The target is a MoaD/ThiS family protein from a Desulfurococcaceae archaeon.

Target sequence: MVRVIYAGALRELAGVAEDVLRLPGGEVGLGELLRRLVVLRPGLALAERVSPMIWVFVNGRQVLPTDSVRVRDGDTVLLMPPLYEGG

Starting antibody Fv, numbered sequentially along each chain: VH: QVQLVQSGAEVKKPGASVKVSCKASGYTSTNAIAHWVRQAPGQGLEWMGEININTGKTNYNEKFNTRVTMTRDTSTSTVYMELSSLRSEDTAVYYCVLELFWNLAGANTYWGQGTTVTVSS VL: DIQLTQSPSFLSASVGDRVTITCSASTSIFSLEWYQQKPGKAPKLLIYTTSMLQSGVPSRFSGSGSGTEFTLTISSLQPEDFATYYCHQKDSLPFTFGQGTKLEIK

Backbone model:
Amino acid sequence: MVRVIYAGALRELAGVAEDVLRLPGGEVGLGELLRRLVVLRPGLALAERVSPMIWVFVNGRQVLPTDSVRVRDGDTVLLMPPLYEGG
Amino acid sequence: QVQLVQSGAEVKKPGASVKVSCKASGYTSTNAIAHWVRQAPGQGLEWMGEININTGKTNYNEKFNTRVTMTRDTSTSTVYMELSSLRSEDTAVYYCVLELFWNLAGANTYWGQGTTVTVSS
Amino acid sequence: DIQLTQSPSFLSASVGDRVTITCSASTSIFSLEWYQQKPGKAPKLLIYTTSMLQSGVPSRFSGSGSGTEFTLTISSLQPEDFATYYCHQKDSLPFTFGQGTKLEIK
């Protein structure tokens, strides 16, 4: 099981604060996980409208979707927009 | 928008090497992975490996690991695949495939036109 | 390595038919892609993430499935759908394709 947490405006886009996903092989590539989340929560497809960049963290460490990161059972994935900086 | 143009057909003898190029034009993202996929005549598709365009990191299919090298030149938006110690069974069409990763909006996938490599004695 | 086995390997059908192609994985996978390839051309992505229709792909194409069993369906076959269809997994390295299903129009 992998726990996915949606922060900030992503909560409203997803419609839930978190998801718990089964990993059939006990692990999955981060890119494939992210694509699945958009299928599960179609509102996430609009994430670019809330921020030009979405931060992804696996167990508290920031990662990029193009990294060869594997997400495993027991991991927590946090999706959040960057903190807003007033001008 | 994005187009991938591959180098032309090659005819090689067994034991030689071939280097296929794939140039991206139109639009290039730094968050991209290039893959190479080959198809022997009358056969299915076989994934050979990938290269991260930003970092240059590679992952090769174990079947080719000692014979394949993938590189990129970010200044020319070009990726390369070199296959050494060619055999007749390496006769195939070689495709470059570009995955452009954006945010959560999804990834777009683009295919080159293919490069025919013929290995014959 | 995750083996993908398509069924049938060869299919003959008439314009207007509903066509279903299956892909069985050797172990459970998270998601699946479907490609169409016409002779002399590069493969074209039809379906990603099991069920999502790629932009520009006709709505008569659909995908479904989970675990080890996945399907591609063409609800009303058209003459331009004559092609070979491949399933593809990117869950685990090395990435793999099914052996292909050749669809002929009667």

All structures and binding effects described here are computed predictions, not laboratory measurements.

The first mutant is heavy-chain L104V, and in silico its affinity is on par with the starting design's. Leu104 rests against target Leu34 and Ile54, while the shorter valine makes no lasting contact. Heavy-chain Trp102 picks up target Leu34, which may compensate. The starting sequence remains the working design.

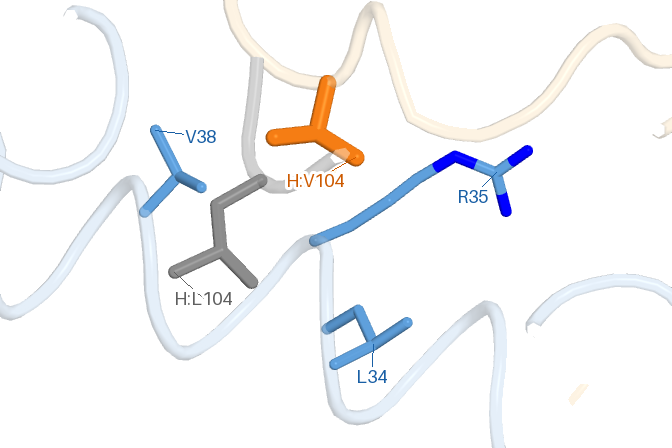
Heavy-chain L104V near target Leu34, Arg35 and Val38, with the old side chain gray, the new one orange and target residues blue. Throughout, dashed lines are the polar contacts of just the one model drawn; a bond that most other predictions lack is treated as absent in the text.

Bottom line on light-chain F30Q: poorer predicted binding. Phe30 nestles among target Leu23, Val28, Glu32, Leu33 and Arg36, and with glutamine there the antibody cannot be placed reliably. A polar amide is probably a poor substitute for an aromatic ring on this largely greasy patch.

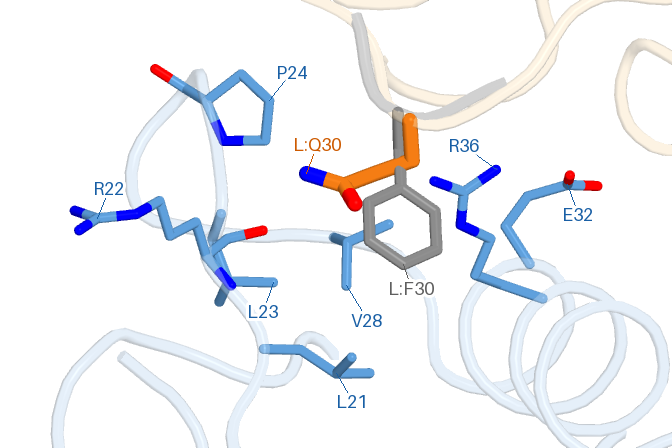
Light-chain F30Q overlaid on the earlier pose, beside target Leu23, Val28, Glu32 and Arg36.

On this prediction, heavy-chain F101Y with light-chain F30L would make binding weaker. Heavy-chain Phe101 normally leans on target Thr66 while light-chain Phe30 covers the greasy patch, but the mutant has no dependable binding geometry. Losing the Phe30 ring is a plausible cause, though the replacements cannot be judged separately.

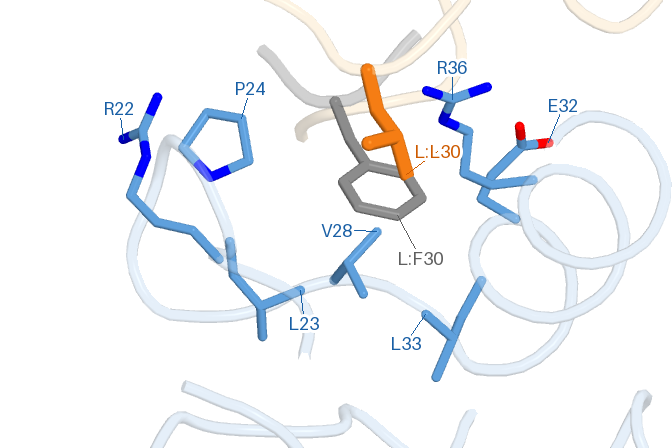
Light-chain F30L among target Leu23, Val28, Leu33 and Arg36.

Relative to the working design, heavy-chain I33L plus light-chain S92F makes the antibody a poorer predicted binder. Beforehand, Ile33 sits against target Thr66 and Ser92 grazes target Arg70. Afterward the docking is uncertain, so either the altered branching or the added bulk could be responsible.

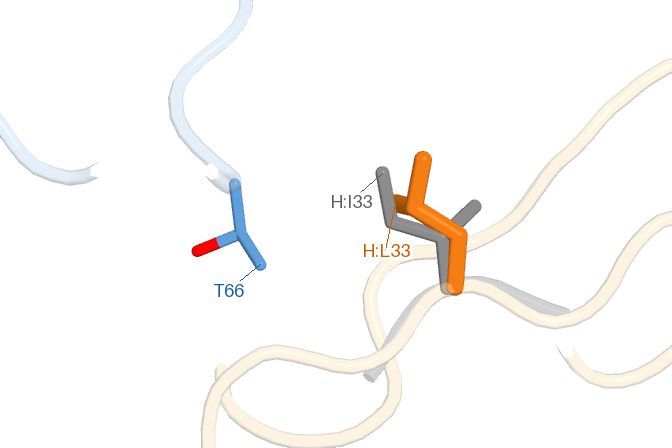
Heavy-chain I33L overlaid on the earlier pose, next to target Thr66.

In silico, the heavy-chain F101G mutant's affinity is about level with the working design's. Without the ring that lies on target Thr66, glycine only brushes Leu64, Pro65 and Thr66. Other heavy-chain contacts shift: Asn52 loses its hydrogen bond to the target backbone, while Asn31 reaches target Leu64 and Trp102 reaches Leu34. Gains may offset losses, and the replacement is not kept.

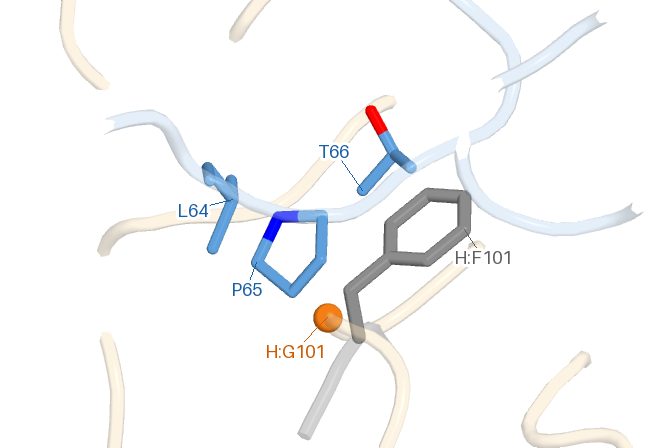
Heavy-chain F101G beside target Leu64, Pro65 and Thr66.

The bottom line on light-chain E33W with M52E is improved predicted binding. Glu33 hardly reaches target Arg35, whereas tryptophan lies against both Arg35 and Glu32 and hydrogen bonds to the latter. Light-chain position 52 touches target Val39 before and after. Swapping an acid near target Glu32 for a broad ring with a hydrogen bond donor looks like the explanation, but neither replacement is tested alone. Both enter the working design.

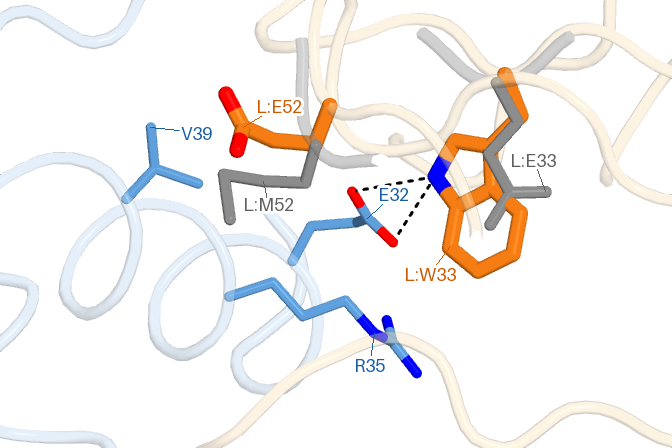
Light-chain E33W and M52E with target Glu32, Arg35 and Val39.

On this prediction, light-chain S28T with F30L would make binding much weaker. In the working design, Ser28 meets target Pro24, and Phe30 supplements its packing with a backbone hydrogen bond to target Arg36. The mutant finds no convincing fit. Leucine is hydrophobic but may lack the flat surface this patch seems to favor, although threonine could contribute too.

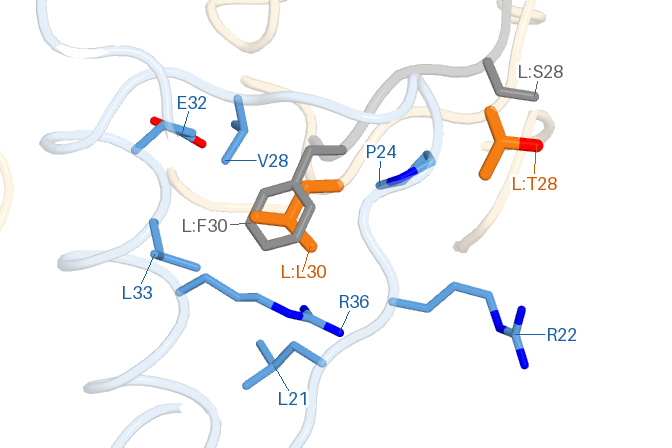
Light-chain S28T and F30L near target Pro24, Val28, Glu32 and Arg36.

Relative to the working design, heavy-chain N103D yields a roughly equivalent binder in the model. Asn103 touches and hydrogen bonds to target Glu48, while aspartate holds no stable contact, as might be expected of two acids. That bond apparently adds little, and the working design keeps asparagine.

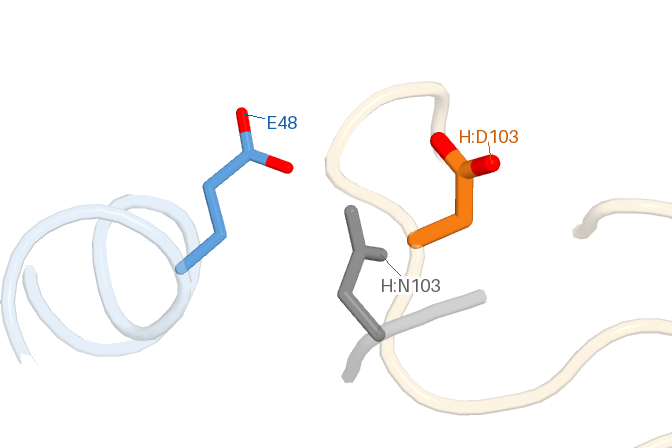
Heavy-chain N103D and target Glu48.

In silico, the mutant combining heavy-chain G106P and light-chain F30R declines sharply in affinity. Gly106 originally skims target Arg35, and Phe30 covers the patch around target Val28; their replacements cannot be located with confidence. Proline may constrain the loop, and arginine would bring charge onto nonpolar side chains.

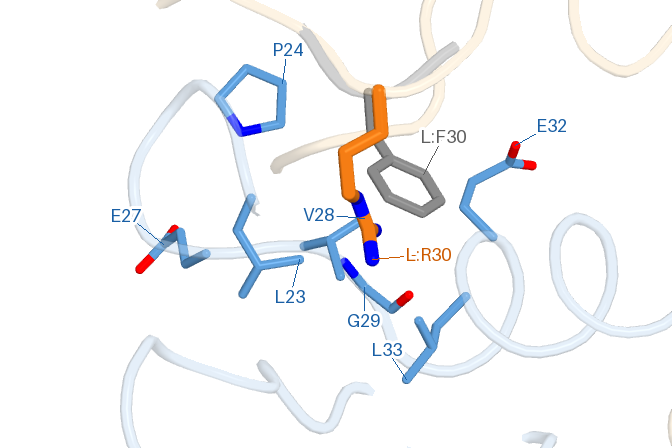
Light-chain F30R overlaid on the earlier pose, among target Leu23, Val28, Glu32 and Leu33.

Bottom line on heavy-chain L104K with light-chain D91G: far poorer predicted binding. Leu104 contacts target Leu34, and the backbone of Asp91 hydrogen bonds to target Arg70. No trustworthy arrangement emerges for the mutant. A charge beside leucine or a floppier light-chain loop could each be costly.

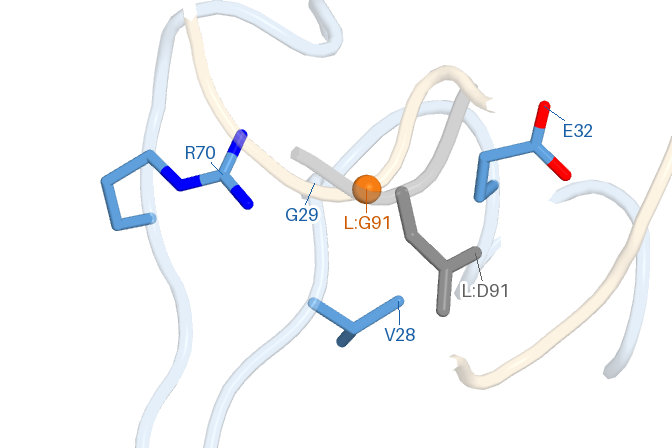
Light-chain D91G near target Val28, Gly29, Glu32 and Arg70.

On this prediction, heavy-chain E50R with light-chain S31R would weaken binding greatly. Glu50 hydrogen bonds to target Ser68, and Ser31 to target Glu32. The mutant's contacts are unresolved, but long arginines may not fit where shorter polar groups do, even with an acidic partner nearby.

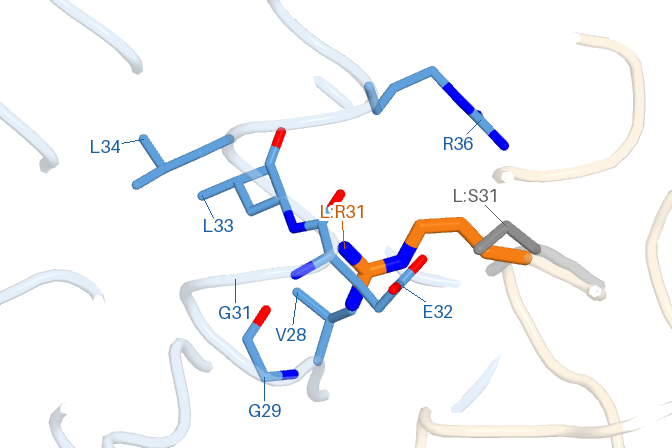
Light-chain S31R overlaid on the earlier pose, near target Gly31, Glu32 and Arg36.

Relative to the working design, light-chain S92V makes the antibody a better predicted binder. Serine lightly touches target Glu27 and Arg70, and valine does the same while also grazing Gly25. Such faint contacts do not explain the gain. Val92 is carried forward.

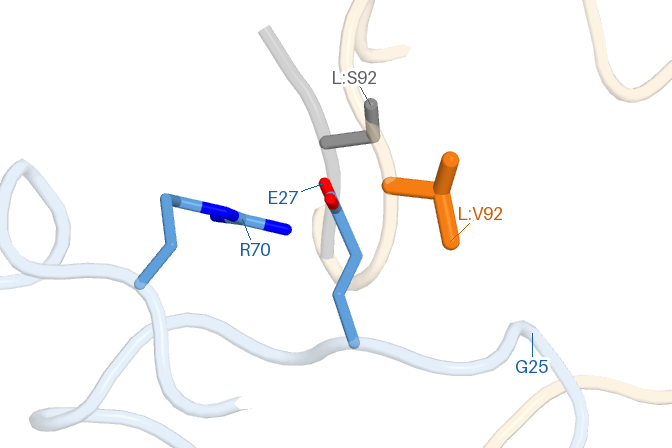
Light-chain S92V with target Gly25, Glu27 and Arg70.

In silico, heavy-chain L104I with light-chain Y48K lowers affinity steeply. Leu104 by now only skirts target Leu34 and nearby residues, while Tyr48, a framework residue, presses against target Arg35. The mutant lacks a reliable docking. Since valine was tolerated at heavy-chain 104, a positive lysine beside Arg35 is the likelier culprit, though this is unproven.

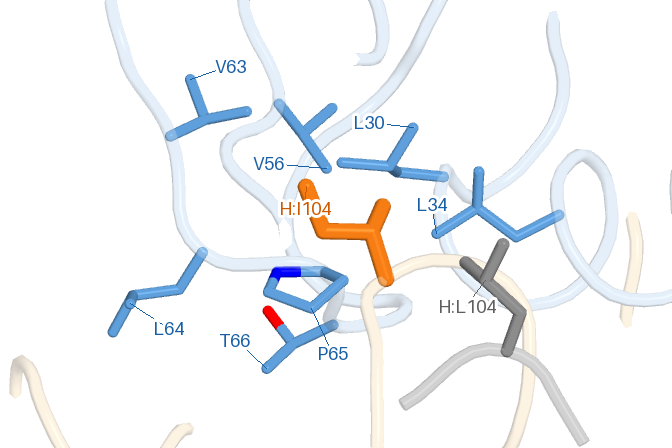
Heavy-chain L104I overlaid on the earlier pose, with target Leu34, Val56 and Pro65.

The bottom line on light-chain S31N is much poorer computed binding. Serine hydrogen bonds to target Glu32, and asparagine keeps that interaction while also bonding to the Glu32 backbone. The contacts do not account for the loss, a reminder that an added hydrogen bond guarantees nothing.

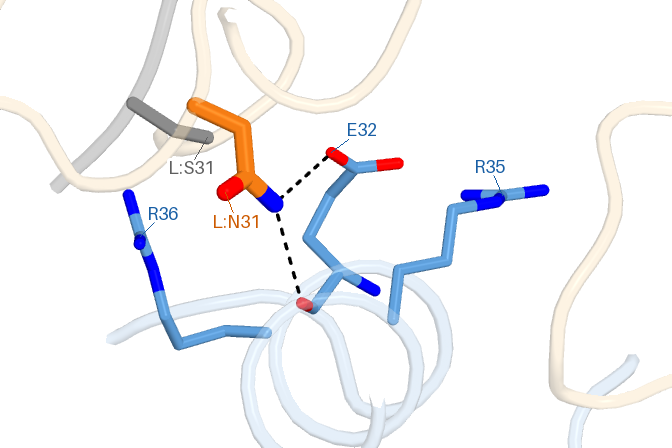
Light-chain S31N beside target Glu32, Arg35 and Arg36.

On this prediction, light-chain S31L would make binding far weaker. Leucine's side chain cannot reproduce serine's hydrogen bond to target Glu32, and the complex becomes poorly defined. Taken with asparagine and the earlier arginine pair, this suggests a site with room for only a small side chain.

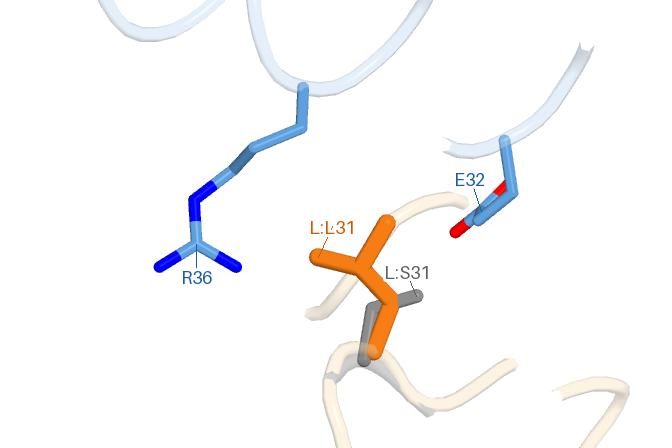
Light-chain S31L overlaid on the earlier pose, beside target Glu32 and Arg36.

Relative to the working design, heavy-chain L104V with light-chain F30P gives a much poorer predicted binder. Leu104 is marginal at the interface, whereas Phe30 spreads across the target's hydrophobic patch and bonds to Arg36 through its backbone. The mutant cannot be positioned with any certainty. L104V alone was neutral in the starting design, so suspicion falls on proline, which removes the aromatic ring and restricts the backbone.

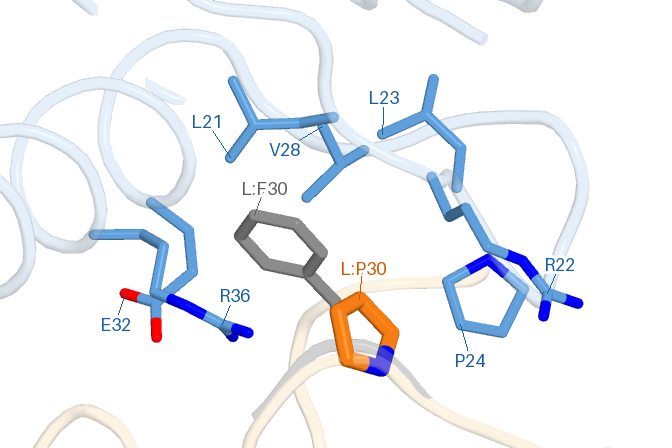
Light-chain F30P overlaid on the earlier pose, near target Leu21, Leu23, Val28 and Arg36.

In silico, the heavy-chain N52K mutant's affinity improves over the working design's. Asn52 at this stage hydrogen bonds to target Ser68. Lysine retains that bond, lies along target Thr66 and bonds to its backbone, probably thanks to its longer reach. Among other shifts, heavy-chain Asn59 gains a bond to target Ser68 and Trp102 meets Leu34, while light-chain Ser28 leaves target Pro24. Lys52 is kept.

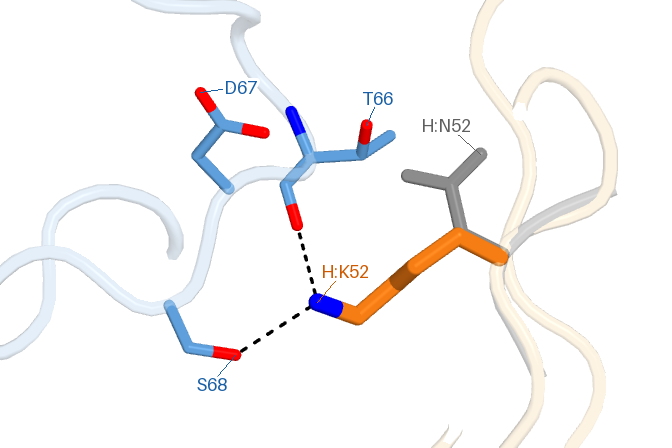
Heavy-chain N52K with target Thr66, Asp67 and Ser68.

The best design overall combines heavy-chain N52K with light-chain E33W, M52E and S92V. It is predicted to bind far better than the start, with a confidently modelled interface.

Final sequence: VH: QVQLVQSGAEVKKPGASVKVSCKASGYTSTNAIAHWVRQAPGQGLEWMGEIKINTGKTNYNEKFNTRVTMTRDTSTSTVYMELSSLRSEDTAVYYCVLELFWNLAGANTYWGQGTTVTVSS VL: DIQLTQSPSFLSASVGDRVTITCSASTSIFSLWWYQQKPGKAPKLLIYTTSELQSGVPSRFSGSGSGTEFTLTISSLQPEDFATYYCHQKDVLPFTFGQGTKLEIK

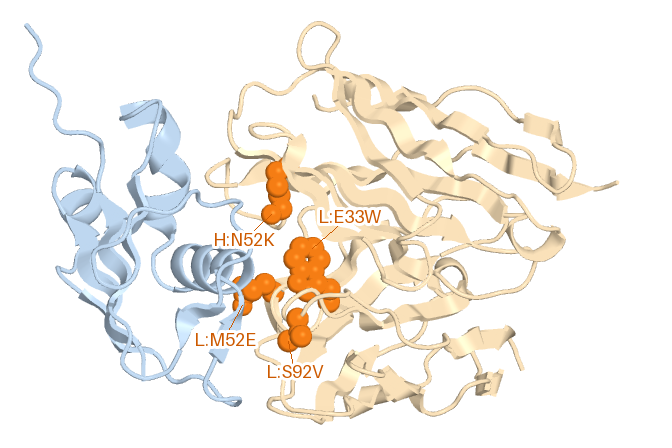
The final complex, with the target pale blue, the antibody pale orange and the side chains changed from the start as orange spheres.

Against this target, the predictions favor a light chain that grips the helix bearing Glu32, Arg35 and Arg36. That means aromatic Phe30 on the adjoining hydrophobic patch, small polar Ser31 bonded to target Glu32, and the rings of Trp33 and Tyr48 against target Arg35. Light-chain Trp33 is supported only together with Glu52, and Val92 helps for reasons that remain unclear. Next door, light-chain Asp91 forms a salt bridge with target Arg70.

On the heavy chain, the favored design has a long hydrogen bond donor, Lys52, reaching target Thr66 and Ser68, and acidic Glu99 paired with target Arg35. Trp102 supplies hydrophobic contact around target Leu34, while heavy-chain positions 101, 103 and 104 each tolerate a replacement without gain. The predictions argue most clearly against removing the ring at light-chain 30 or enlarging light-chain 31, and more tentatively against a positive charge at light-chain 48.